Designing a minibinder against a mycobacterial DUF4873 protein

The target is a DUF4873 domain-containing protein from Mycobacteriaceae.

Target sequence: MTVDETGVFDGAAELDVAGVRCPVRVRLAGHLNPIDGRYHWQGLAYGTPDELQVGKTAQLWIGNRSAAVRLVEMIPSGQLMLSGVGTPPYDLSYGEASSTEPRDPGHGQR

Starting minibinder: GRVKRVSYSSKNGLELVFEPEKPGLAIIIYGYRDGDIIYFFVNVFRYDKNDKYDVRRVARRLQREFNALSDYKDIDELIKKVEEIIKRVLQ

Modelled complex:
Amino acid sequence: MTVDETGVFDGAAELDVAGVRCPVRVRLAGHLNPIDGRYHWQGLAYGTPDELQVGKTAQLWIGNRSAAVRLVEMIPSGQLMLSGVGTPPYDLSYGEASSTEPRDPGHGQR
Amino acid sequence: GRVKRVSYSSKNGLELVFEPEKPGLAIIIYGYRDGDIIYFFVNVFRYDKNDKYDVRRVARRLQREFNALSDYKDIDELIKKVEEIIKRVLQ
């Protein structure tokens, strides 16, 4: 799955939690944090086991790329919220700039 | 919709997760506080893989509304304002 016109990566992934790899599907997007100057990315994982421990760190694999990710919260509808900082394991060049960045006349992020 | 999760730290600011009553969307909001200014970033995600809703347009409208927020004195007031904005945009 390639990044779509909204800047969201949607595709197959593996979530490696303490050496156990779980196949998942993810939808991810990010932004440049103006406070720390780093790229922050987040989204949802679909198809995760119910017993995953929120608050733990895991490794998220997309193809042969990986990055550390936090297991932030299990949303009541069954999806797992993920967050990461730094280079994400997906290619930002597949799509347009992040769709979550506003396009205001004369304004960047405020 | 209503706030499903609130997390605050002086390092990372405010993180809110909203699940609106309309099914198929999750709205994840980060608020970064620097003095009296809050920088908001909004991501809108589909729960349903087949949903054709235009999440980019919703995210842009929410971003504009949140950028107009100025000061707040307490987190409960901020959460209430954020919820009111989300309801208005999604109606």
């Amino acid at each position: 799955m390639t990044v779509d016109e909204t800047g969201v990566f949607d595709g197959a992934a593996e979530l490696d939690v303490a050496g156990v790899r779980c196949p998942v599907r993810v939808r991810l997007a990010g932004h440049l944090n103006p406070i720390d100057g780093r790229y922050h990315w987040q989204g949802l994982a679909y198809g995760t086991p119910d017993e995953l421990q929120v608050g733990k760190t895991a490794q998220l694999w997309i193809g042969n790329r990986s990055a550390a990710v936090r297991l932030v919260e299990m949303i009541p509808s069954g999806q797992l919220m993920l967050s990461g900082v730094g280079t994400p394991p997906y290619d930002l060049s597949y799509g347009e700039a992040s769709s979550t960045e506003p396009r205001d006349p004369g304004h960047g992020q405020r | 919709g209503r706030v499903k999760r609130v997390s605050y730290s002086s390092k990372n600011g405010l993180e809110l997760v909203f699940e609106p009553e309309k099914p198929g969307l999750a709205i994840i909001i980060y608020g970064y506080r620097d003095g009296d200014i809050i920088y908001f970033f909004v991501n809108v995600f589909r729960y349903d893989k087949n949903d054709k809703y235009d999440v980019r347009r919703v995210a842009r409208r929410l971003q504009r509304e949140f950028n107009a927020l100025s000061d707040y004195k307490d987190i409960d007031e901020l959460i209430k304002k954020v919820e009111e904005i989300i309801k208005r945009v999604l109606q």

All structures and binding changes here come from computer predictions, not measurements.

Q: What does p.Phe40Gln/p.Arg46Gln/p.Tyr47Phe do in round 1, in the binder's fourth strand and adjoining loop?

A: It is predicted to impair binding. Neither design can be placed reliably on the target, so no contacts explain why. The starting design remains the template, the best so far.

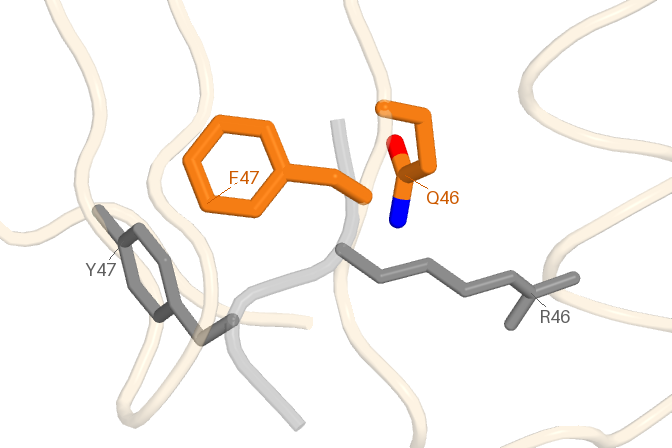
p.Arg46Gln/p.Tyr47Phe with the old binder overlaid on the new pose and no target residue in range; close-ups show old side chains gray, new ones orange and target residues blue. Each close-up shows one of several predicted models, with close polar atoms joined by dashes; the discussion ignores those that don't recur across predictions.

Q: How does the loop mutation p.Asn50Asp fare in round 2?

A: Predicted binding is essentially unchanged. Swapping an amide for a negative charge leaves the binder's placement uncertain, and the template stays.

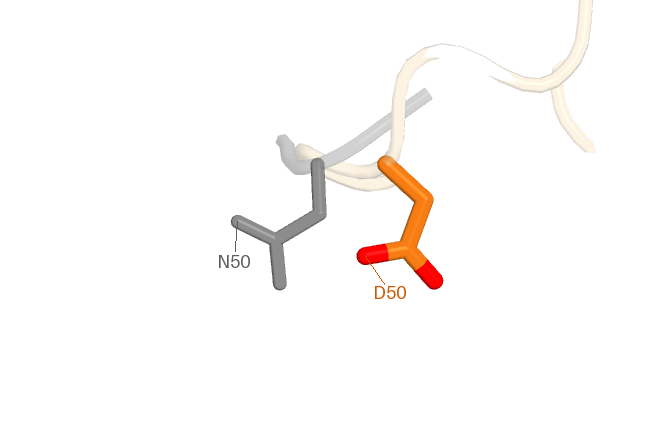
p.Asn50Asp, with no target residue near enough to draw.

Q: Round 3 tries p.Phe41Ile/p.Arg56Ala, in the fourth strand and first helix. What happens?

A: The pair is predicted to impair binding and is dropped. Both side chains shrink, but without a trustworthy pose the cause is unknown.

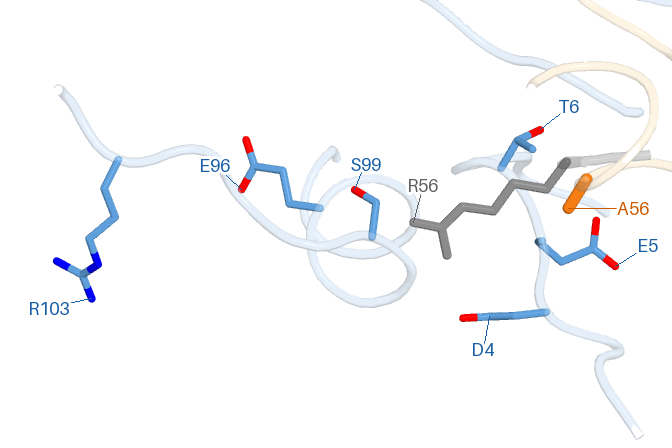
p.Arg56Ala, with target Asp4, Glu5 and Thr6.

Q: What about p.Arg46Ala alone, in round 4?

A: This is predicted to improve binding and becomes the template. A defined pose emerges, with binder Ala46 forming backbone hydrogen bonds to target Arg27 and Tyr46. Removing a long, positive side chain probably lets the fourth strand approach target Arg27 without repulsion.

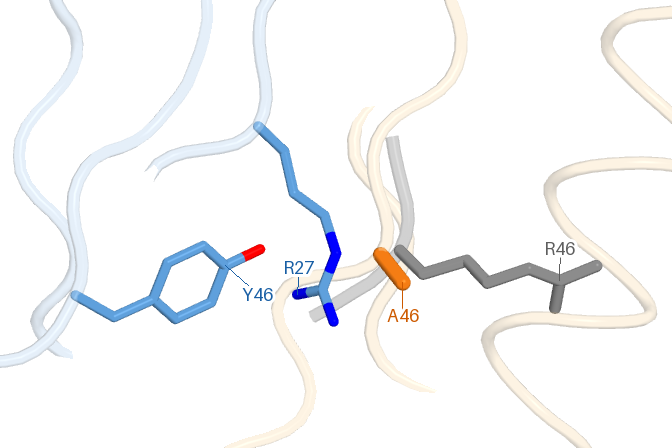
p.Arg46Ala, with target Arg27 and Tyr46.

Q: Round 5 mutates both neighbors, with p.Phe45Leu/p.Tyr47Phe. What follows?

A: The pair is predicted to impair binding severely and is discarded. In the template, binder Phe45 lies against target Arg27, Leu28, Ala29, Gly43 and Leu44, while Tyr47 meets target Ser77 and Gln79. The variant has no dependable pose. Losing the first residue's ring, the second's hydroxyl, or both could be responsible.

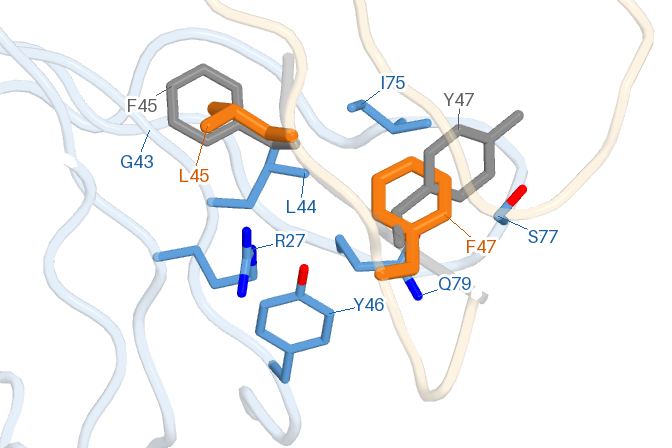
p.Phe45Leu/p.Tyr47Phe, with target Arg27, Gly43, Leu44, Ser77 and Gln79.

Q: What comes of p.Phe18Met/p.Ala26Gly/p.Arg56Phe in round 6, spanning two strands and the first helix?

A: It is predicted to impair binding, so the template stands. Binder Phe18 has no lasting target contact, Ala26 grazes target Leu44, and Arg56 forms a salt bridge with target Asp10 while close to the like-charged Arg25 and Arg27. After mutation the pose becomes uncertain, and no single change can be blamed.

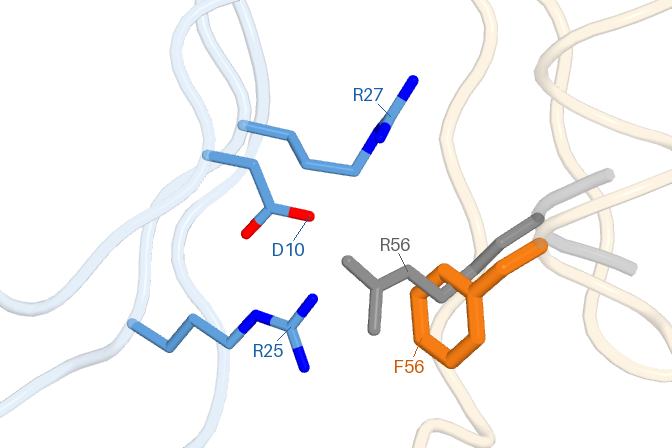
p.Arg56Phe, with target Asp10, Arg25 and Arg27.

Q: Round 7 brings p.Asp34Tyr/p.Lys49Pro, in the third strand and the loop after the fourth. What is the effect?

A: The pair is predicted to improve binding and is kept. Binder position 34 gives up its contact with target Ile35. Pro49, unlike the lysine, engages the target, resting on Tyr46 and making a backbone hydrogen bond to Arg27. Proline may steady the loop and removes a positive charge near target arginines. The pose also shifts: binder Ala46 loses its bond to target Arg27, and Arg56 pairs with target Asp4.

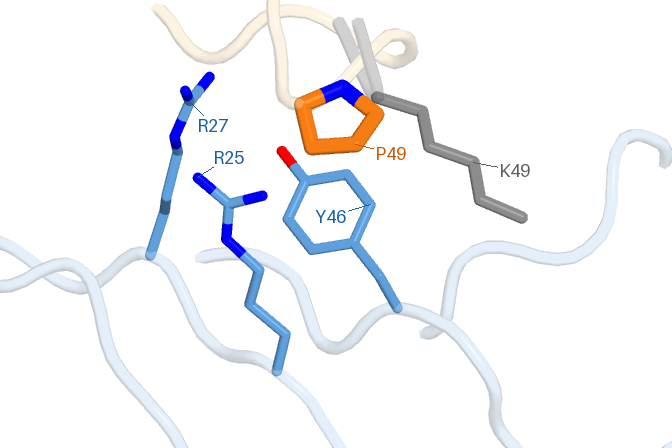
p.Lys49Pro, with target Arg25, Arg27 and Tyr46, the old binder overlaid on the new pose.

Q: How does p.Tyr32Asn/p.Tyr47Trp fare in round 8?

A: It is predicted to impair binding greatly and is set aside. The template's third-strand Tyr32 hydrogen-bonds to target His31 and covers His31, Asn33, Pro34 and Ile35. Its Tyr47 nestles against target Leu44, Ile75 and Gln79, with a backbone hydrogen bond to Gln79. The variant has no clear placement; asparagine may be too small, or tryptophan too bulky.

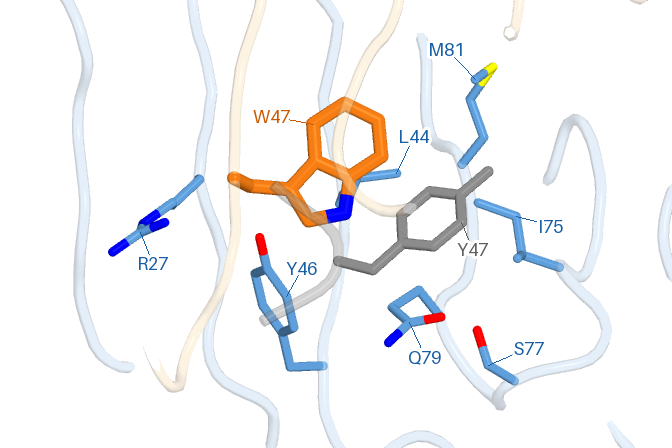
p.Tyr47Trp overlaid on the earlier pose, with target Leu44, Ile75 and Gln79.

Q: What does round 9's p.Ala46Pro/p.Lys52Glu do?

A: It is predicted to improve binding, giving a new template. Binder Pro46 keeps the backbone bond to target Tyr46 and adds packing against Arg27, while binder Asn50 gains a hydrogen bond to target Arg25. Loop position 52 makes no stable contact either way, though a negative charge might suit the target's arginines. The two contributions cannot be separated.

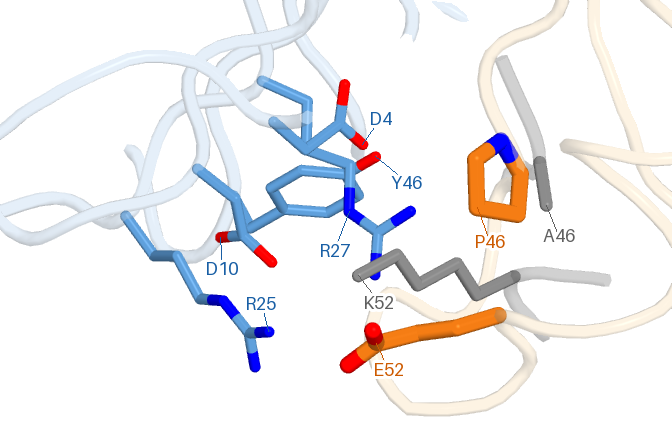
p.Ala46Pro/p.Lys52Glu, with target Arg25, Arg27 and Tyr46.

Q: Round 10 enlarges a third-strand side chain with p.Ile28Trp. What results?

A: Predicted binding hardly moves, and the template keeps Ile28. Both side chains touch target Gln42 and Met81, and tryptophan also reaches Gly43. The site appears to tolerate extra bulk without rewarding it.

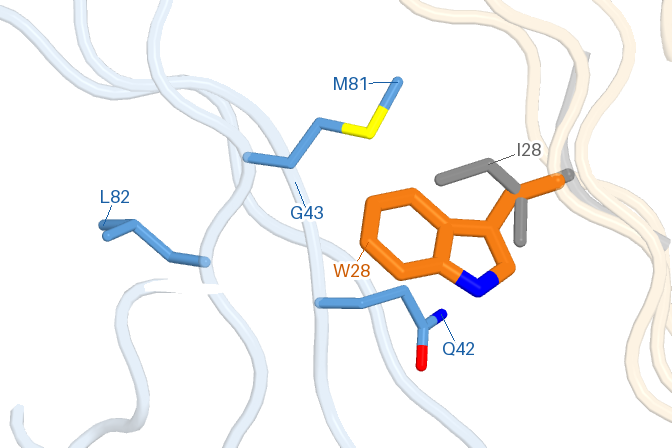
p.Ile28Trp, with target Gln42, Gly43 and Met81.

Q: What happens with p.Tyr30Asn/p.Tyr39Ile, in the third and fourth strands, in round 11?

A: The pair is predicted to improve binding and is carried forward. Binder Asn30 preserves the tyrosine's contact with target His31 and hydrogen bond to Gln42, though not its packing on Gln42. Position 39 has no consistent contact before or after, and binder Asn43 loses touch with target Ala29. A compact polar residue seems sufficient at 30, but these contacts do not explain the gain.

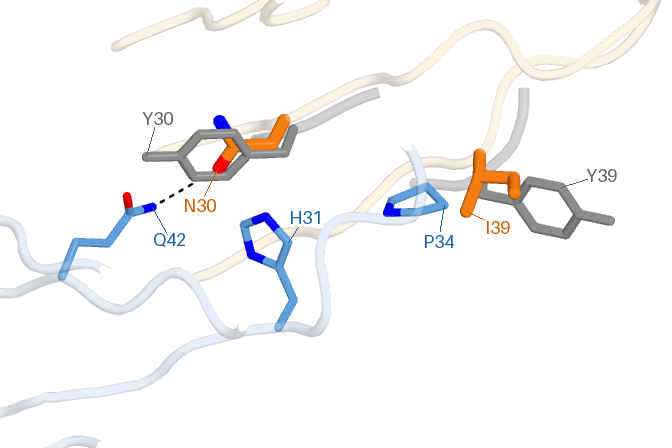
p.Tyr30Asn/p.Tyr39Ile, with target His31, Pro34 and Gln42.

Q: Round 12 changes three strands with p.Arg2Trp/p.Glu19Arg/p.Tyr32Ile. What is the outcome?

A: Predicted binding stays about level, so the template is retained. Binder Arg19 turns a like-charge pairing with target Glu73 into a salt bridge and touches Met81. Ile32 holds target Asn33, Pro34 and Ile35 but loses His31, while position 2 stays out of the interface. Gains and losses may cancel.

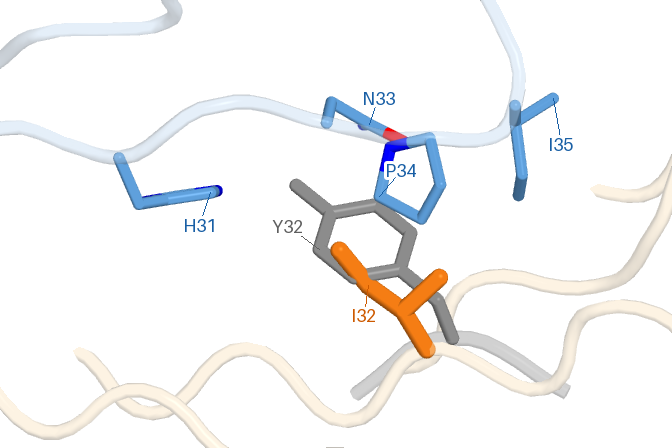
p.Tyr32Ile, with target His31, Asn33, Pro34 and Ile35.

Q: And p.Arg33Leu, in the third strand, in round 13?

A: It makes no appreciable difference to predicted binding and is not adopted. The binder's arginine has no persistent target contact and leucine only brushes target Ile35, suggesting a peripheral position.

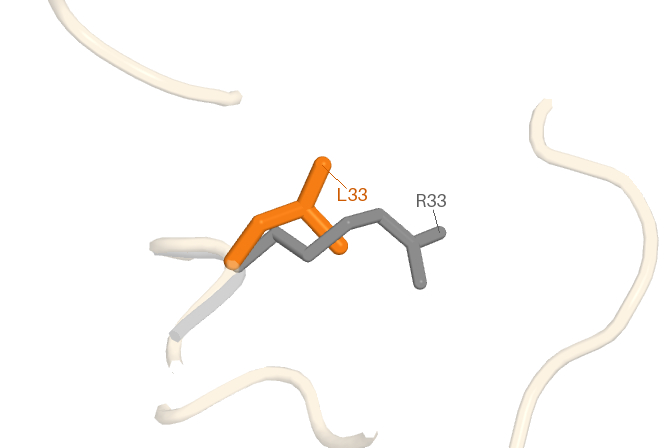
p.Arg33Leu, with no target residue within drawing range.

Q: What does p.Pro20Ser/p.Asn50Asp/p.Arg56Glu do in round 14?

A: The combination is predicted to improve binding and becomes the template. Binder Asp50 turns the hydrogen bond with target Arg25 into a salt bridge. Glu56 gives up the arginine's salt bridges to target Asp4 and Glu5, and second-strand position 20 remains out of contact. Asp50 is a plausible contributor but is not isolated here; in round 2, where it was neutral, the binder had no settled pose.

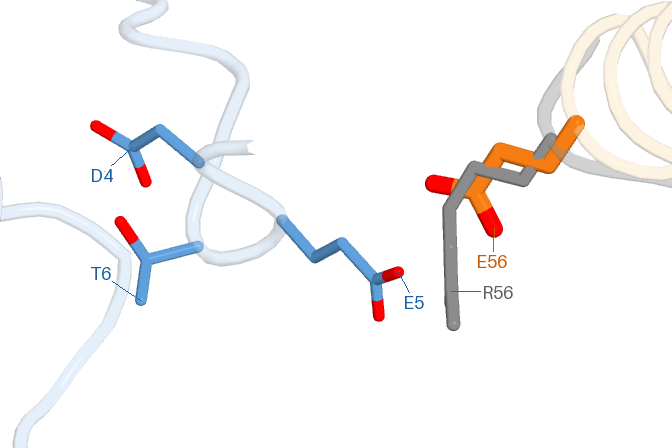
p.Arg56Glu, with target Asp4, Glu5 and Thr6.

Q: Round 15 tests p.Asn12Asp/p.Pro46Arg. How does it fare?

A: It is predicted to impair binding sharply and is rejected. Binder Arg46 keeps the backbone bond to target Tyr46 but trades proline's packing on target Arg27 for a like-charge encounter. Second-strand Asp12 newly skims target Ile35, and binder Arg5 loses its salt bridge to target Glu73. Repulsion at 46 is the likely cause, consistent with round 4.

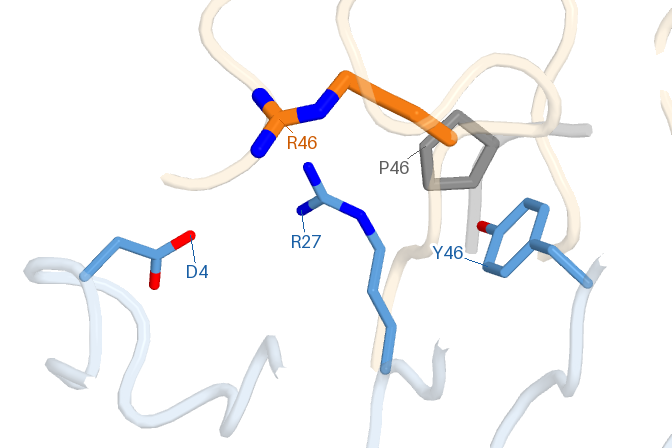
p.Pro46Arg, with target Asp4, Arg27 and Tyr46.

Q: What follows from p.Phe45Trp/p.Pro49Ala in round 16?

A: The pair is predicted to impair binding heavily, and the template holds. Binder Trp45 covers much of phenylalanine's patch, gaining target Val8 and losing Gln42. Ala49 keeps proline's contacts with target Arg25 and Tyr46 and adds a backbone bond to Arg27, while binder Tyr47 leaves target Leu44. These modest shifts do not account for so large a drop.

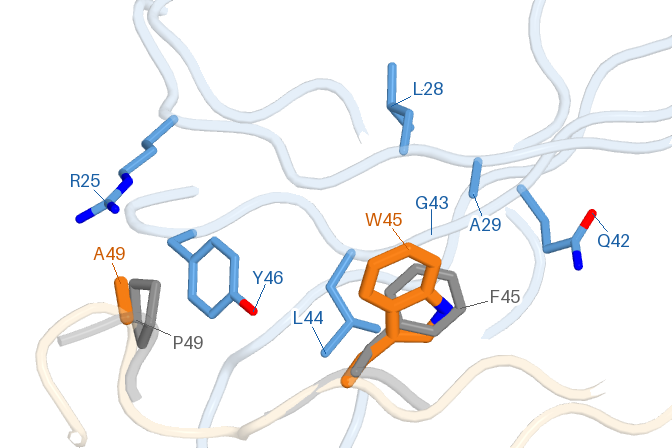
p.Phe45Trp/p.Pro49Ala, with target Arg25, Ala29, Gln42, Leu44 and Tyr46.

Q: What does p.Pro49Ala do alone, in round 17?

A: It is predicted to impair binding severely and is not kept. Binder position 49 loses target Arg25 and Tyr46, Asp50 loses its salt bridge, and Tyr47 loses target Leu44 and its backbone bond to Gln79. Proline's rigidity probably organizes the loop. This mutation could explain round 16 by itself, leaving Trp45's effect unresolved.

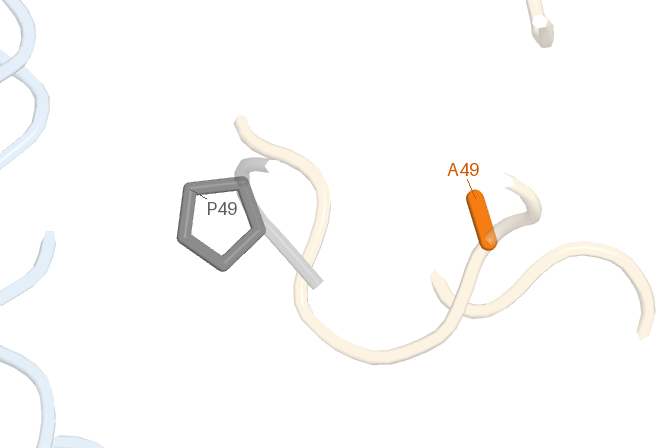
p.Pro49Ala, the old binder overlaid on the new pose, with no target residue close enough to draw.

The best design overall comes from round 14. It is predicted to bind far better than the start, with a confidently modelled interface.

Final minibinder: GRVKRVSYSSKNGLELVFESEKPGLAIIINGYRYGDIIIFFVNVFPYDPDDEYDVERVARRLQREFNALSDYKDIDELIKKVEEIIKRVLQ

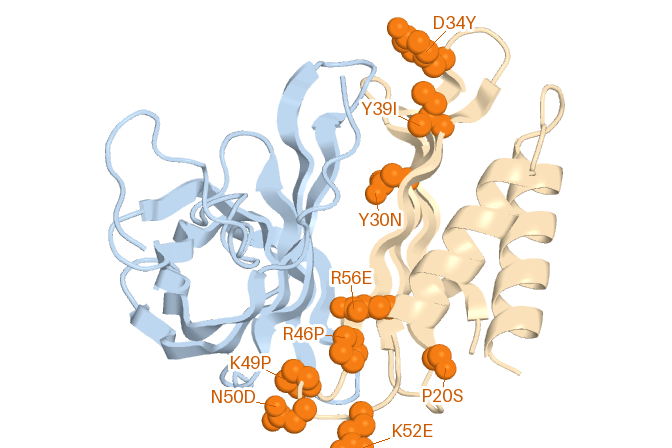
The final complex, with the target pale blue, the binder pale orange and side chains differing from the start as orange spheres.

Against this target, the predictions favor an interface centered on binder positions 45 to 50. Aromatic Phe45 covers the target strands around Ala29 and Leu44, and Tyr47 fits against Leu44, Ile75 and Gln79. Position 46 suits a small, uncharged residue, alanine or proline, beside target Arg27. Rigid Pro49 rests on target Arg25 and Tyr46, and acidic Asp50 pairs with Arg25. Alongside, the binder supplies hydrophobic Ile28 near target Met81, polar Asn30 for Gln42, Tyr32 over His31 through Ile35, and positive Arg5 for Glu73.

The predictions argue most clearly against arginine at binder position 46 and alanine at 49. Replacing Phe45 or Tyr47 also looks risky, although neither is tested alone, and extra bulk at 28 or leucine at 33 brings no predicted benefit.